The starting design is an 85-residue minibinder against a carboxypeptidase-like regulatory domain-containing protein from Massilia.

Target: MKKFTLSLAMLALLAGCAGPVKMPKPTYPASYEANLEADYAPFLVDGTAEINGQAFLVQKGGGTVKAAGRVVTLDPVTTISQNWWMQAGRVYMHRASLPPSDSFTKARRTVTADADGRFKFTKLPAGSYYVRSELTWTVPFHGVQGGLLTSREDVAVGETKTIMLNGTK

Starting design: GEYFEPELEKVEDDYYSLDVYYDGLEFDIDIDIDEDDDDSEVTLISRKDNITVYVYAYIEDGEVVAEVYVYDLDDDDDDYGWVIR

A model of the two together, with the target as the first chain:
Amino acid sequence: MKKFTLSLAMLALLAGCAGPVKMPKPTYPASYEANLEADYAPFLVDGTAEINGQAFLVQKGGGTVKAAGRVVTLDPVTTISQNWWMQAGRVYMHRASLPPSDSFTKARRTVTADADGRFKFTKLPAGSYYVRSELTWTVPFHGVQGGLLTSREDVAVGETKTIMLNGTK
Amino acid sequence: GEYFEPELEKVEDDYYSLDVYYDGLEFDIDIDIDEDDDDSEVTLISRKDNITVYVYAYIEDGEVVAEVYVYDLDDDDDDYGWVIR
């Protein structure tokens, strides 16, 4: 059982039947303790690392859908962002409320993937990051289809890391 | 909204079809996942009207598990989930 969806799996096990369970809404405190906000300090300055890559999904039948023009976000991993990740970032995007943290908001980086689904984040401090994008497309007569693209990445001082953002990790 | 238990069917190796019925709508989700890699996982989206279906699929004990989440944008309190094996 994956840690990130434990609460849904736990609720389904407690119900003991095939019916749905009500999905818990993300909850956050009204504000965070100063020490938790301070965990962002290393991430609020420029570093020397890079994360770059290509965002895409492979359809059954071998076709590739590249995340051309899609937003890609990058969030430092902290206690605050980990709580968001576990409750929302890994599962919800369109309904996710973000933690009410000025540091979370300030530390988030956002880029738009190019025509080939390629993206780049530069001047990163060393540390751990969540990288995320939502890739959707319209299929005639079947509506919008797609997938959530996630990865957790660790980068060393000055490292240039190349990733494939092509599923969940 | 009105719903039925999602139906998961293995179509062939590494390929599953999931049917989700909610509020009179049918969502067909194709799940491409490496069954032989215990770390394989995917999160997939299907959307019609104001209903979004997210599917988180992964491998547990050699079997595909699908966690299905249904969100209704017109009703913040109607977010539902299933665990399907």
């Amino acid at each position: 059982m994956k840690k990130f969806t434990l609460s849904l799996a736990m609720l389904a096990l407690l119900a003991g039947c095939a019916g749905p369970v009500k999905m818990p809404k993300p909850t956050y405190p009204a504000s965070y303790e100063a020490n938790l906000e301070a965990d962002y300090a290393p991430f609020l300055v420029d570093g020397t690392a890079e994360i770059n890559g290509q965002a895409f999904l492979v359809q059954k039948g071998g076709g590739t859908v590249k995340a051309a023009g899609r937003v890609v976000t990058l969030d430092p991993v902290t206690t605050i962002s980990q709580n968001w990740w576990m409750q929302a970032g890994r599962v919800y995007m369109h309904r996710a409320s973000l933690p009410p943290s000025d540091s979370f908001t300030k530390a988030r980086r956002t880029v738009t993937a190019d025509a080939d689904g390629r993206f780049k984040f530069t001047k990163l401090p060393a540390g751990s990051y969540y990288v995320r994008s939502e890739l959707t497309w319209t299929v005639p007569f079947h509506g919008v289809q797609g997938g959530l693209l996630t990865s957790r990445e660790d980068v060393a001082v000055g490292e240039t890391k190349t990733i494939m953002l092509n599923g969940t990790k | 909204g009105e719903y039925f238990e999602p139906e998961l069917e293995k179509v062939e190796d590494d390929y599953y079809s999931l049917d989700v019925y909610y509020d009179g709508l049918e969502f067909d989700i194709d799940i491409d996942i490496d069954e032989d890699d215990d770390d394989s996982e995917v999160t997939l989206i299907s959307r019609k009207d104001n209903i979004t279906v997210y599917v988180y699929a992964y491998i547990e004990d050699g079997e595909v598990v699908a966690e299905v989440y249904v969100y209704d944008l017109d009703d913040d309190d109607d977010d539902y989930g299933w665990v399907i094996r």

The binder's fourth strand pairs with the target's strand at Val144 to Leu148, and its seventh runs along the target's loop at Pro20 to Met23. Binder tyrosines between them reach target Arg90 to Arg95. All structures and shifts in binding described here are computed predictions, unchecked by experiment. Each candidate is compared with the template, the best design so far.

## Candidate 1

S46V + E60I + D79L is predicted to diminish binding sharply, and no reliable pose emerges. Binder Ser46 and Glu60 have little or no target contact in the template, whereas Asp79 forms salt bridges with target Lys25 and Arg95. Leucine cannot make these, but the mutations are not tested separately.

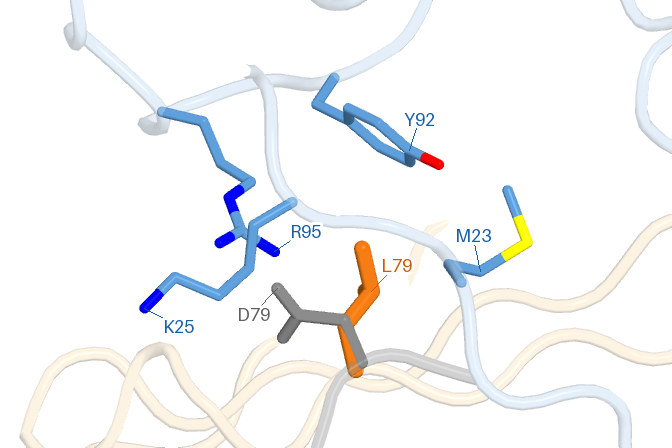
D79L with target Met23, Lys25, Tyr92 and Arg95, with the old side chain gray, the new one orange and the target blue. Only one of the repeated predictions is pictured each time, with dashes for its possible hydrogen bonds; the text follows the consensus of the predictions, so the two can differ.

## Candidate 2

G81A scores below the template. The seventh-strand alanine keeps glycine's backbone bond to target Val21 and adds a methyl against Met23. However, binder Glu41 loses its salt bridge to target Arg90, and binder Glu67 and Tyr69 leave target Leu8. These losses may outweigh the new packing.

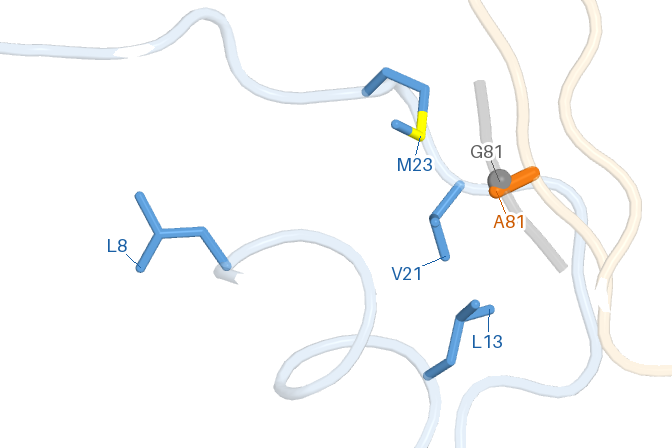
G81A with target Leu8, Leu13, Val21 and Met23.

## Candidate 3

V42T + L44Q + D75Y falls far below the template. The mutated positions have at most glancing target contact, before or after, but binder Thr43 loses its backbone pairing with target Leu148. Polar residues on both sides of it may unsettle the fourth strand.

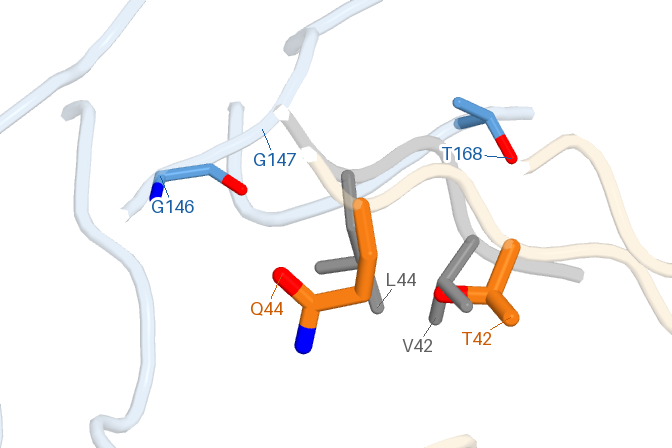
L44Q and V42T with target Gly146, Gly147 and Thr168.

## Candidate 4

F4L leaves predicted binding about unchanged. Neither side chain at this binder loop position makes lasting contact with the target.

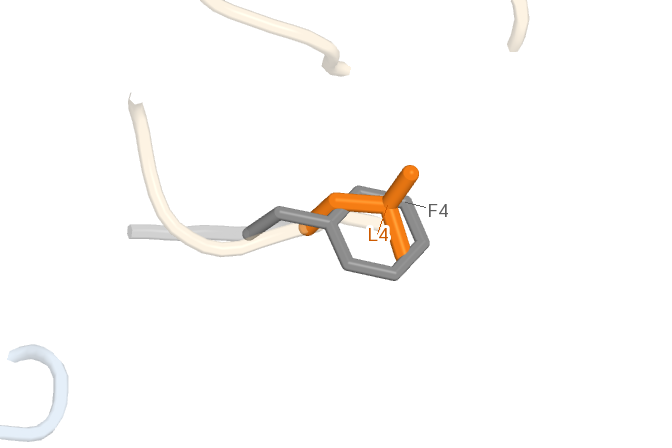
F4L, with no target residue close enough to draw.

## Candidate 5

R47L is predicted to diminish binding greatly. Leucine preserves the backbone pairing and packing with target Val144 but loses arginine's salt bridge to Glu134. Binder Tyr71 also slips off target His94. The charge pair seems to matter in a way that hydrophobic contact cannot replace.

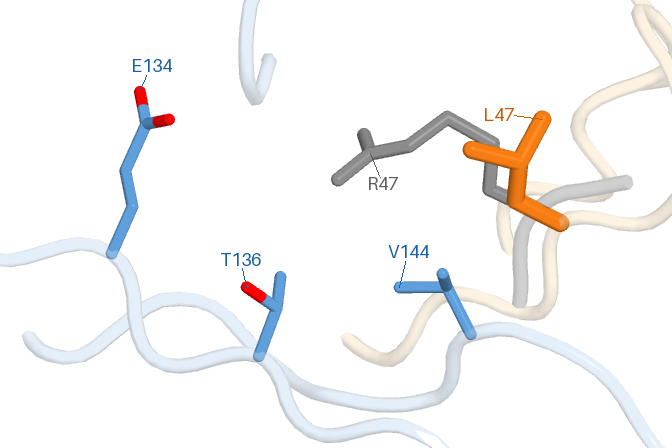
R47L with target Glu134, Thr136 and Val144.

## Candidate 6

I45R scores far below the template and yields no dependable pose. Binder Ile45 sits in the middle of the paired strand, against target Glu134, Thr136, Gly146 and Gly147. A long, charged side chain probably fits this snug site poorly, even with a glutamate nearby.

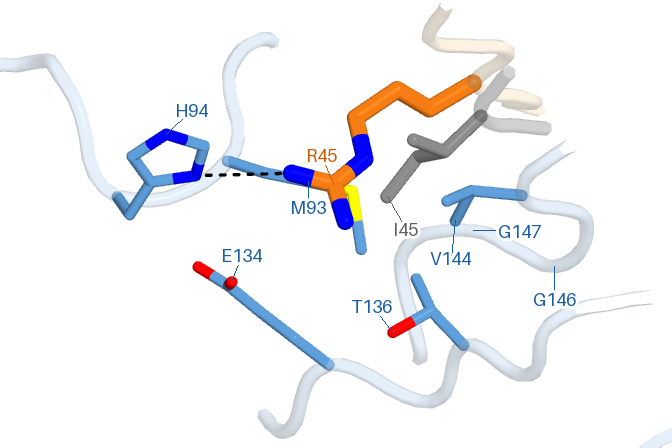
I45R with target Met93, His94, Glu134, Thr136, Val144, Gly146 and Gly147.

## Candidate 7

With D38G + K48E + D76E, predicted binding drops steeply and the pose is uncertain. In the template, binder Asp38 grazes target Lys2, Lys48 rests against His142, and the Asp76 backbone bonds to Lys25. Reversing the charge at 48 is one possible cause, but it is not isolated.

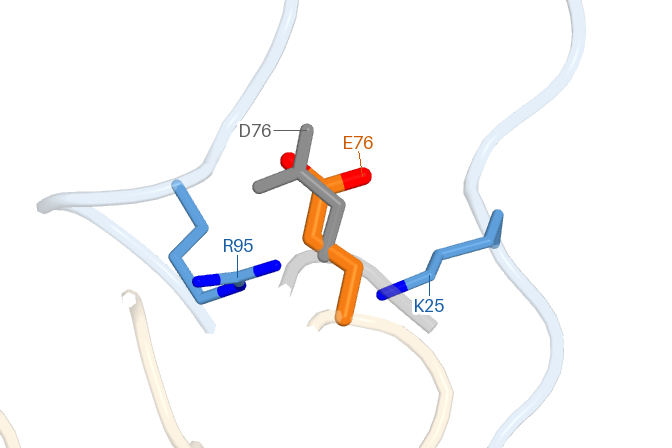
D76E laid onto the earlier design's pose, with target Lys25 and Arg95.

## Candidate 8

T43V + Y71L + D76P is predicted to boost binding and becomes the template. Valine replaces threonine's hydroxyl with a methyl, keeping the pairing with target Leu148 and adding contact with Val91, which plausibly suits these nonpolar neighbours. Binder Leu71 retains target Tyr92 and His94 but gives up Arg95. Binder Pro76 loses the backbone bond to target Lys25, while the adjacent Asp77 gains a salt bridge to it. The gain cannot be assigned to any one mutation.

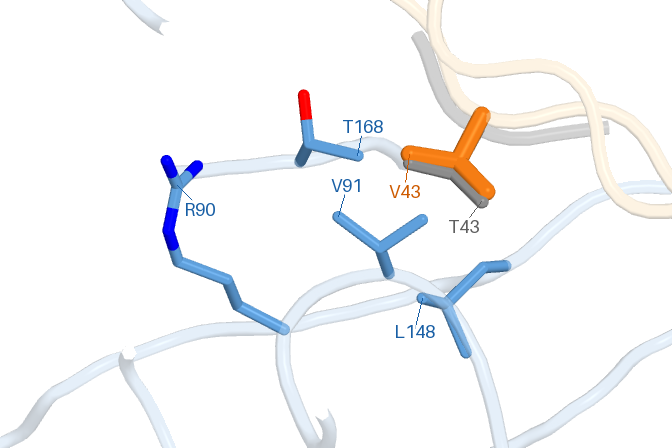
T43V with target Arg90, Val91, Leu148 and Thr168.

## Candidate 9

V43W + L71Q + W82L scores below the new template. Binder Trp43 reaches further, to target Arg90, Tyr92 and Thr168, but Gln71 abandons Tyr92 and His94, and Leu82 loses tryptophan's contact with Pro20. Binder Ile45 also parts from target Glu134 and Gly147. Extra bulk at one site apparently does not offset the packing lost elsewhere.

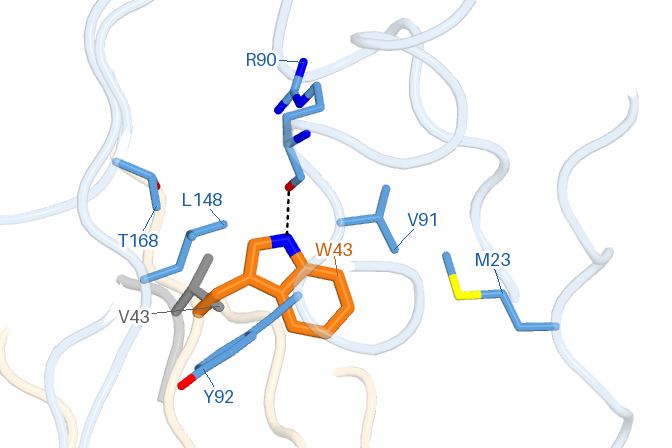
V43W with target Met23, Arg90, Val91, Tyr92, Leu148 and Thr168.

## Candidate 10

G81A, now on the template carrying T43V + Y71L + D76P, scores above it and is carried forward. Alanine again keeps the bond to target Val21 and touches Met23, and this time binder Leu71 also closes on Met23. The smaller residue at 71 may let the two share the methionine, which could explain why the same mutation fares differently in candidate 2.

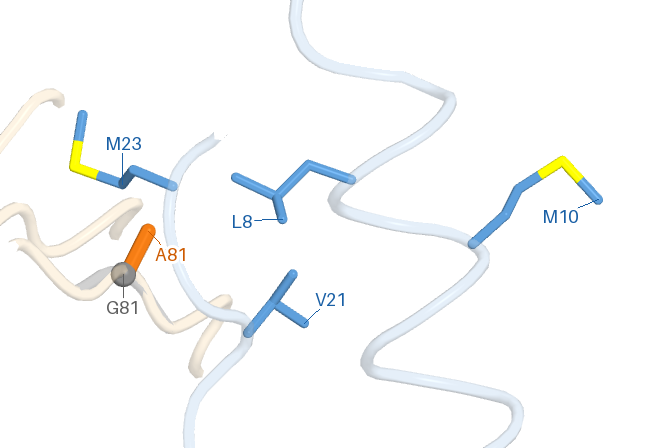
G81A with target Leu8, Met10, Val21 and Met23.

## Candidate 11

D28N + E67T + D72P scores level with the template, which is retained. Binder Asn28 gains contact with target His142 and a backbone bond to Gln145, while Thr67 loses only a faint touch on Thr5. Binder Pro72 loses the backbone bond to target His94. Gains and losses may cancel.

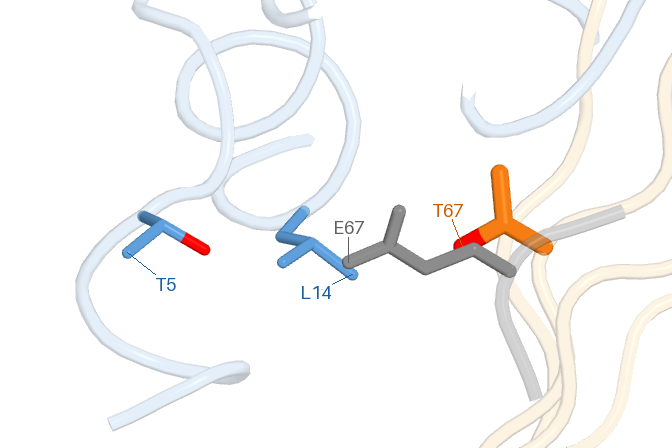
E67T with target Thr5 and Leu14.

## Candidate 12

D28L + R47M + E60Q is predicted to diminish binding substantially. Binder positions 28 and 60 remain marginal to the interface. Methionine at 47 holds target Val144 but loses the salt bridge to Glu134, and binder Ile45 and Tyr54 also lose interactions with that glutamate. This echoes R47L, though the other mutations may contribute.

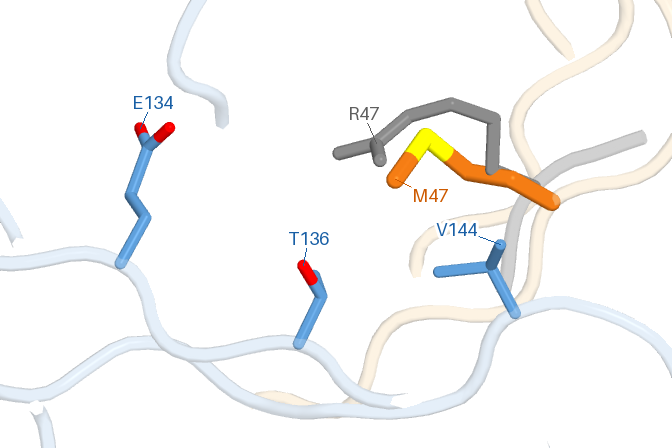
R47M with target Glu134, Thr136 and Val144.

## Candidate 13

L71Q alone scores far below the template. Leucine in the binder's sixth strand nestles among target Met23, Tyr92 and His94. Glutamine trades that packing for a hydrogen bond to the Met93 backbone, suggesting that this site needs a nonpolar surface more than a polar partner.

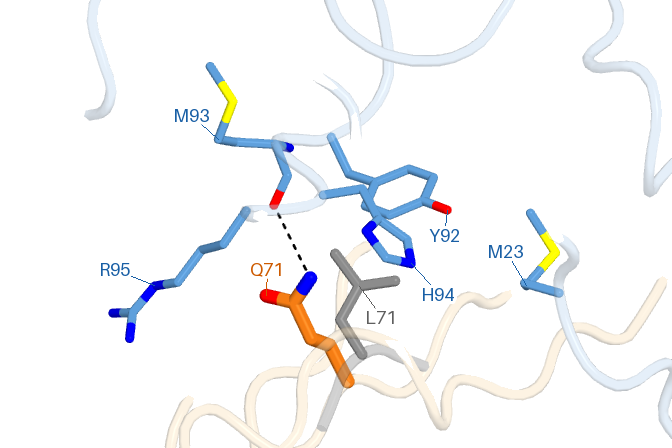
L71Q with target Met23, Tyr92, Met93, His94 and Arg95.

## Candidate 14

Y80W makes no appreciable difference to predicted binding and is not kept. The larger ring still lies against target Pro20 and Lys22 and adds Val21. Either aromatic seems adequate along this loop.

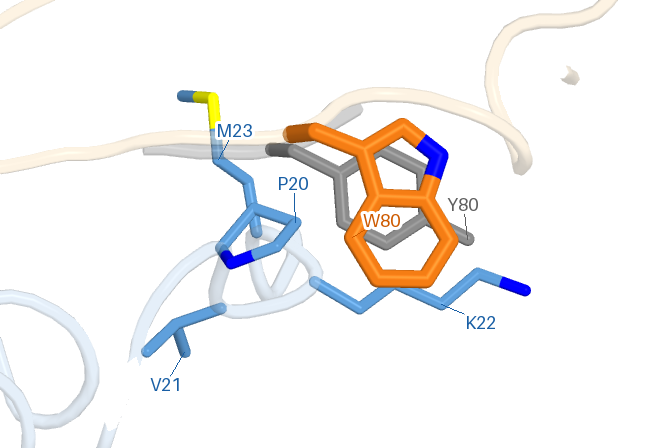
Y80W with target Pro20, Val21, Lys22 and Met23.

## Candidate 15

For D38E + V43I + I45M, the prediction is a large loss of binding. Binder Glu38 gains a backbone bond to target Lys3, and Ile43 keeps valine's partners. Binder Met45 retains target Glu134, Thr136 and Gly146 but exchanges Gly147 for Val144 and Gln145, while binder Tyr54 and Tyr56 lose packing against target Glu134 and Val91. Flexible methionine may fit less well than branched isoleucine, but the contacts do not clearly explain so large a drop.

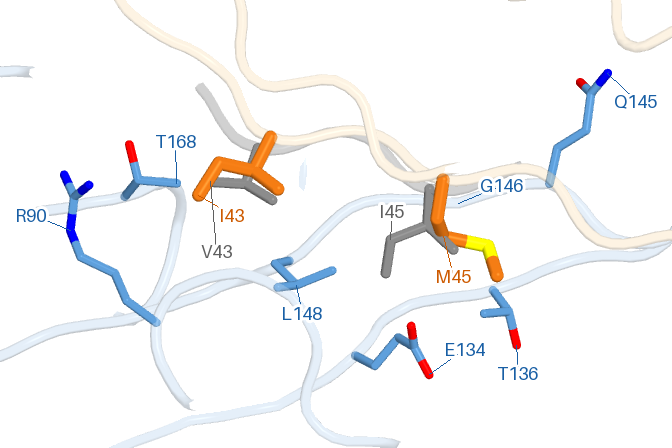
I45M and V43I with target Arg90, Glu134, Thr136, Gln145, Gly146, Leu148 and Thr168.

## Candidate 16

E67Q scores about the same as the template. Binder Glu67 only brushes target Thr5, and glutamine makes no stable contact, so the charge here appears dispensable.

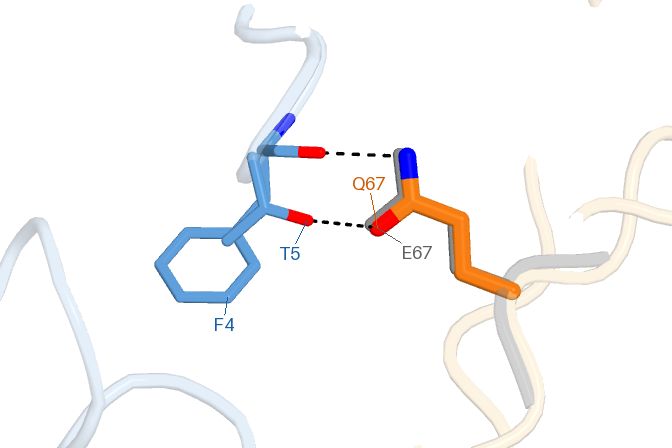
E67Q with target Phe4 and Thr5.

## Candidate 17

D79N leaves predicted binding essentially as it is and is not adopted. Like aspartate, asparagine lies against target Met23 and hydrogen-bonds to its backbone. Binder Asp79 no longer has its starting salt bridges in this template, which may be why removing the charge costs little.

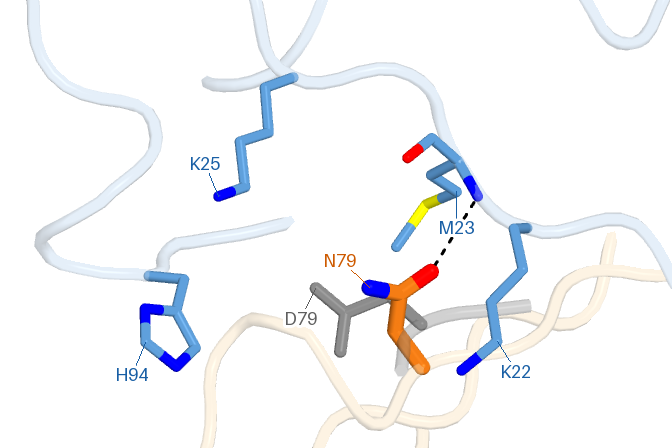
D79N with target Lys22, Met23, Lys25 and His94.

## The resulting design

The best design overall is candidate 10, which carries T43V + Y71L + D76P + G81A. It scores far above the starting design, and its interface is predicted with confidence.

Final design: GEYFEPELEKVEDDYYSLDVYYDGLEFDIDIDIDEDDDDSEVVLISRKDNITVYVYAYIEDGEVVAEVYVLDLDDPDDDYAWVIR

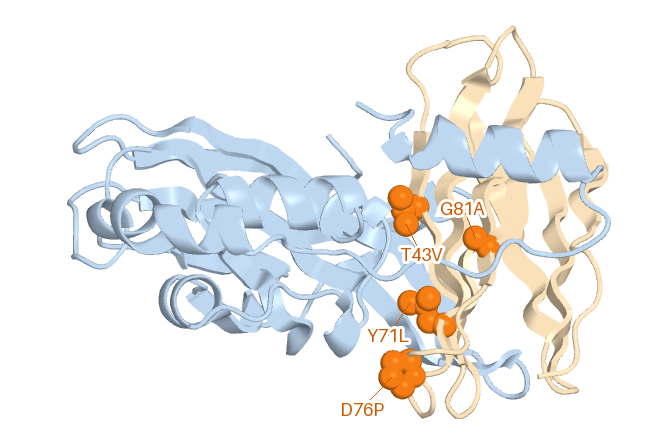
The final complex, with the target pale blue, the binder pale orange and the side chains that differ from the start as orange spheres.

## What the target wants

The predictions favor a binder strand paired with target Val144, Gly146 and Leu148. Along it, they favor isoleucine at binder position 45 and arginine at 47, where it can reach target Glu134. Valine at 43 suits target Val91 and Leu148, although its benefit is seen only together with Y71L and D76P.

Around target Met23, Tyr92 and His94, the predictions favor nonpolar packing from binder Leu71 and Ala81, with the alanine helping only once the other three mutations are present. Binder Tyr54, Tyr56 and Tyr69 complete this patch, and aromatics at 80 and 82 cover target Pro20. Binder positions 4, 67, 79 and 80 tolerate conservative changes.

The clearest things to avoid, on these predictions, are arginine at 45, an uncharged hydrophobic residue at 47 and glutamine at 71. Polar replacements at 42 and 44 also deserve caution, though they are tested only in combination.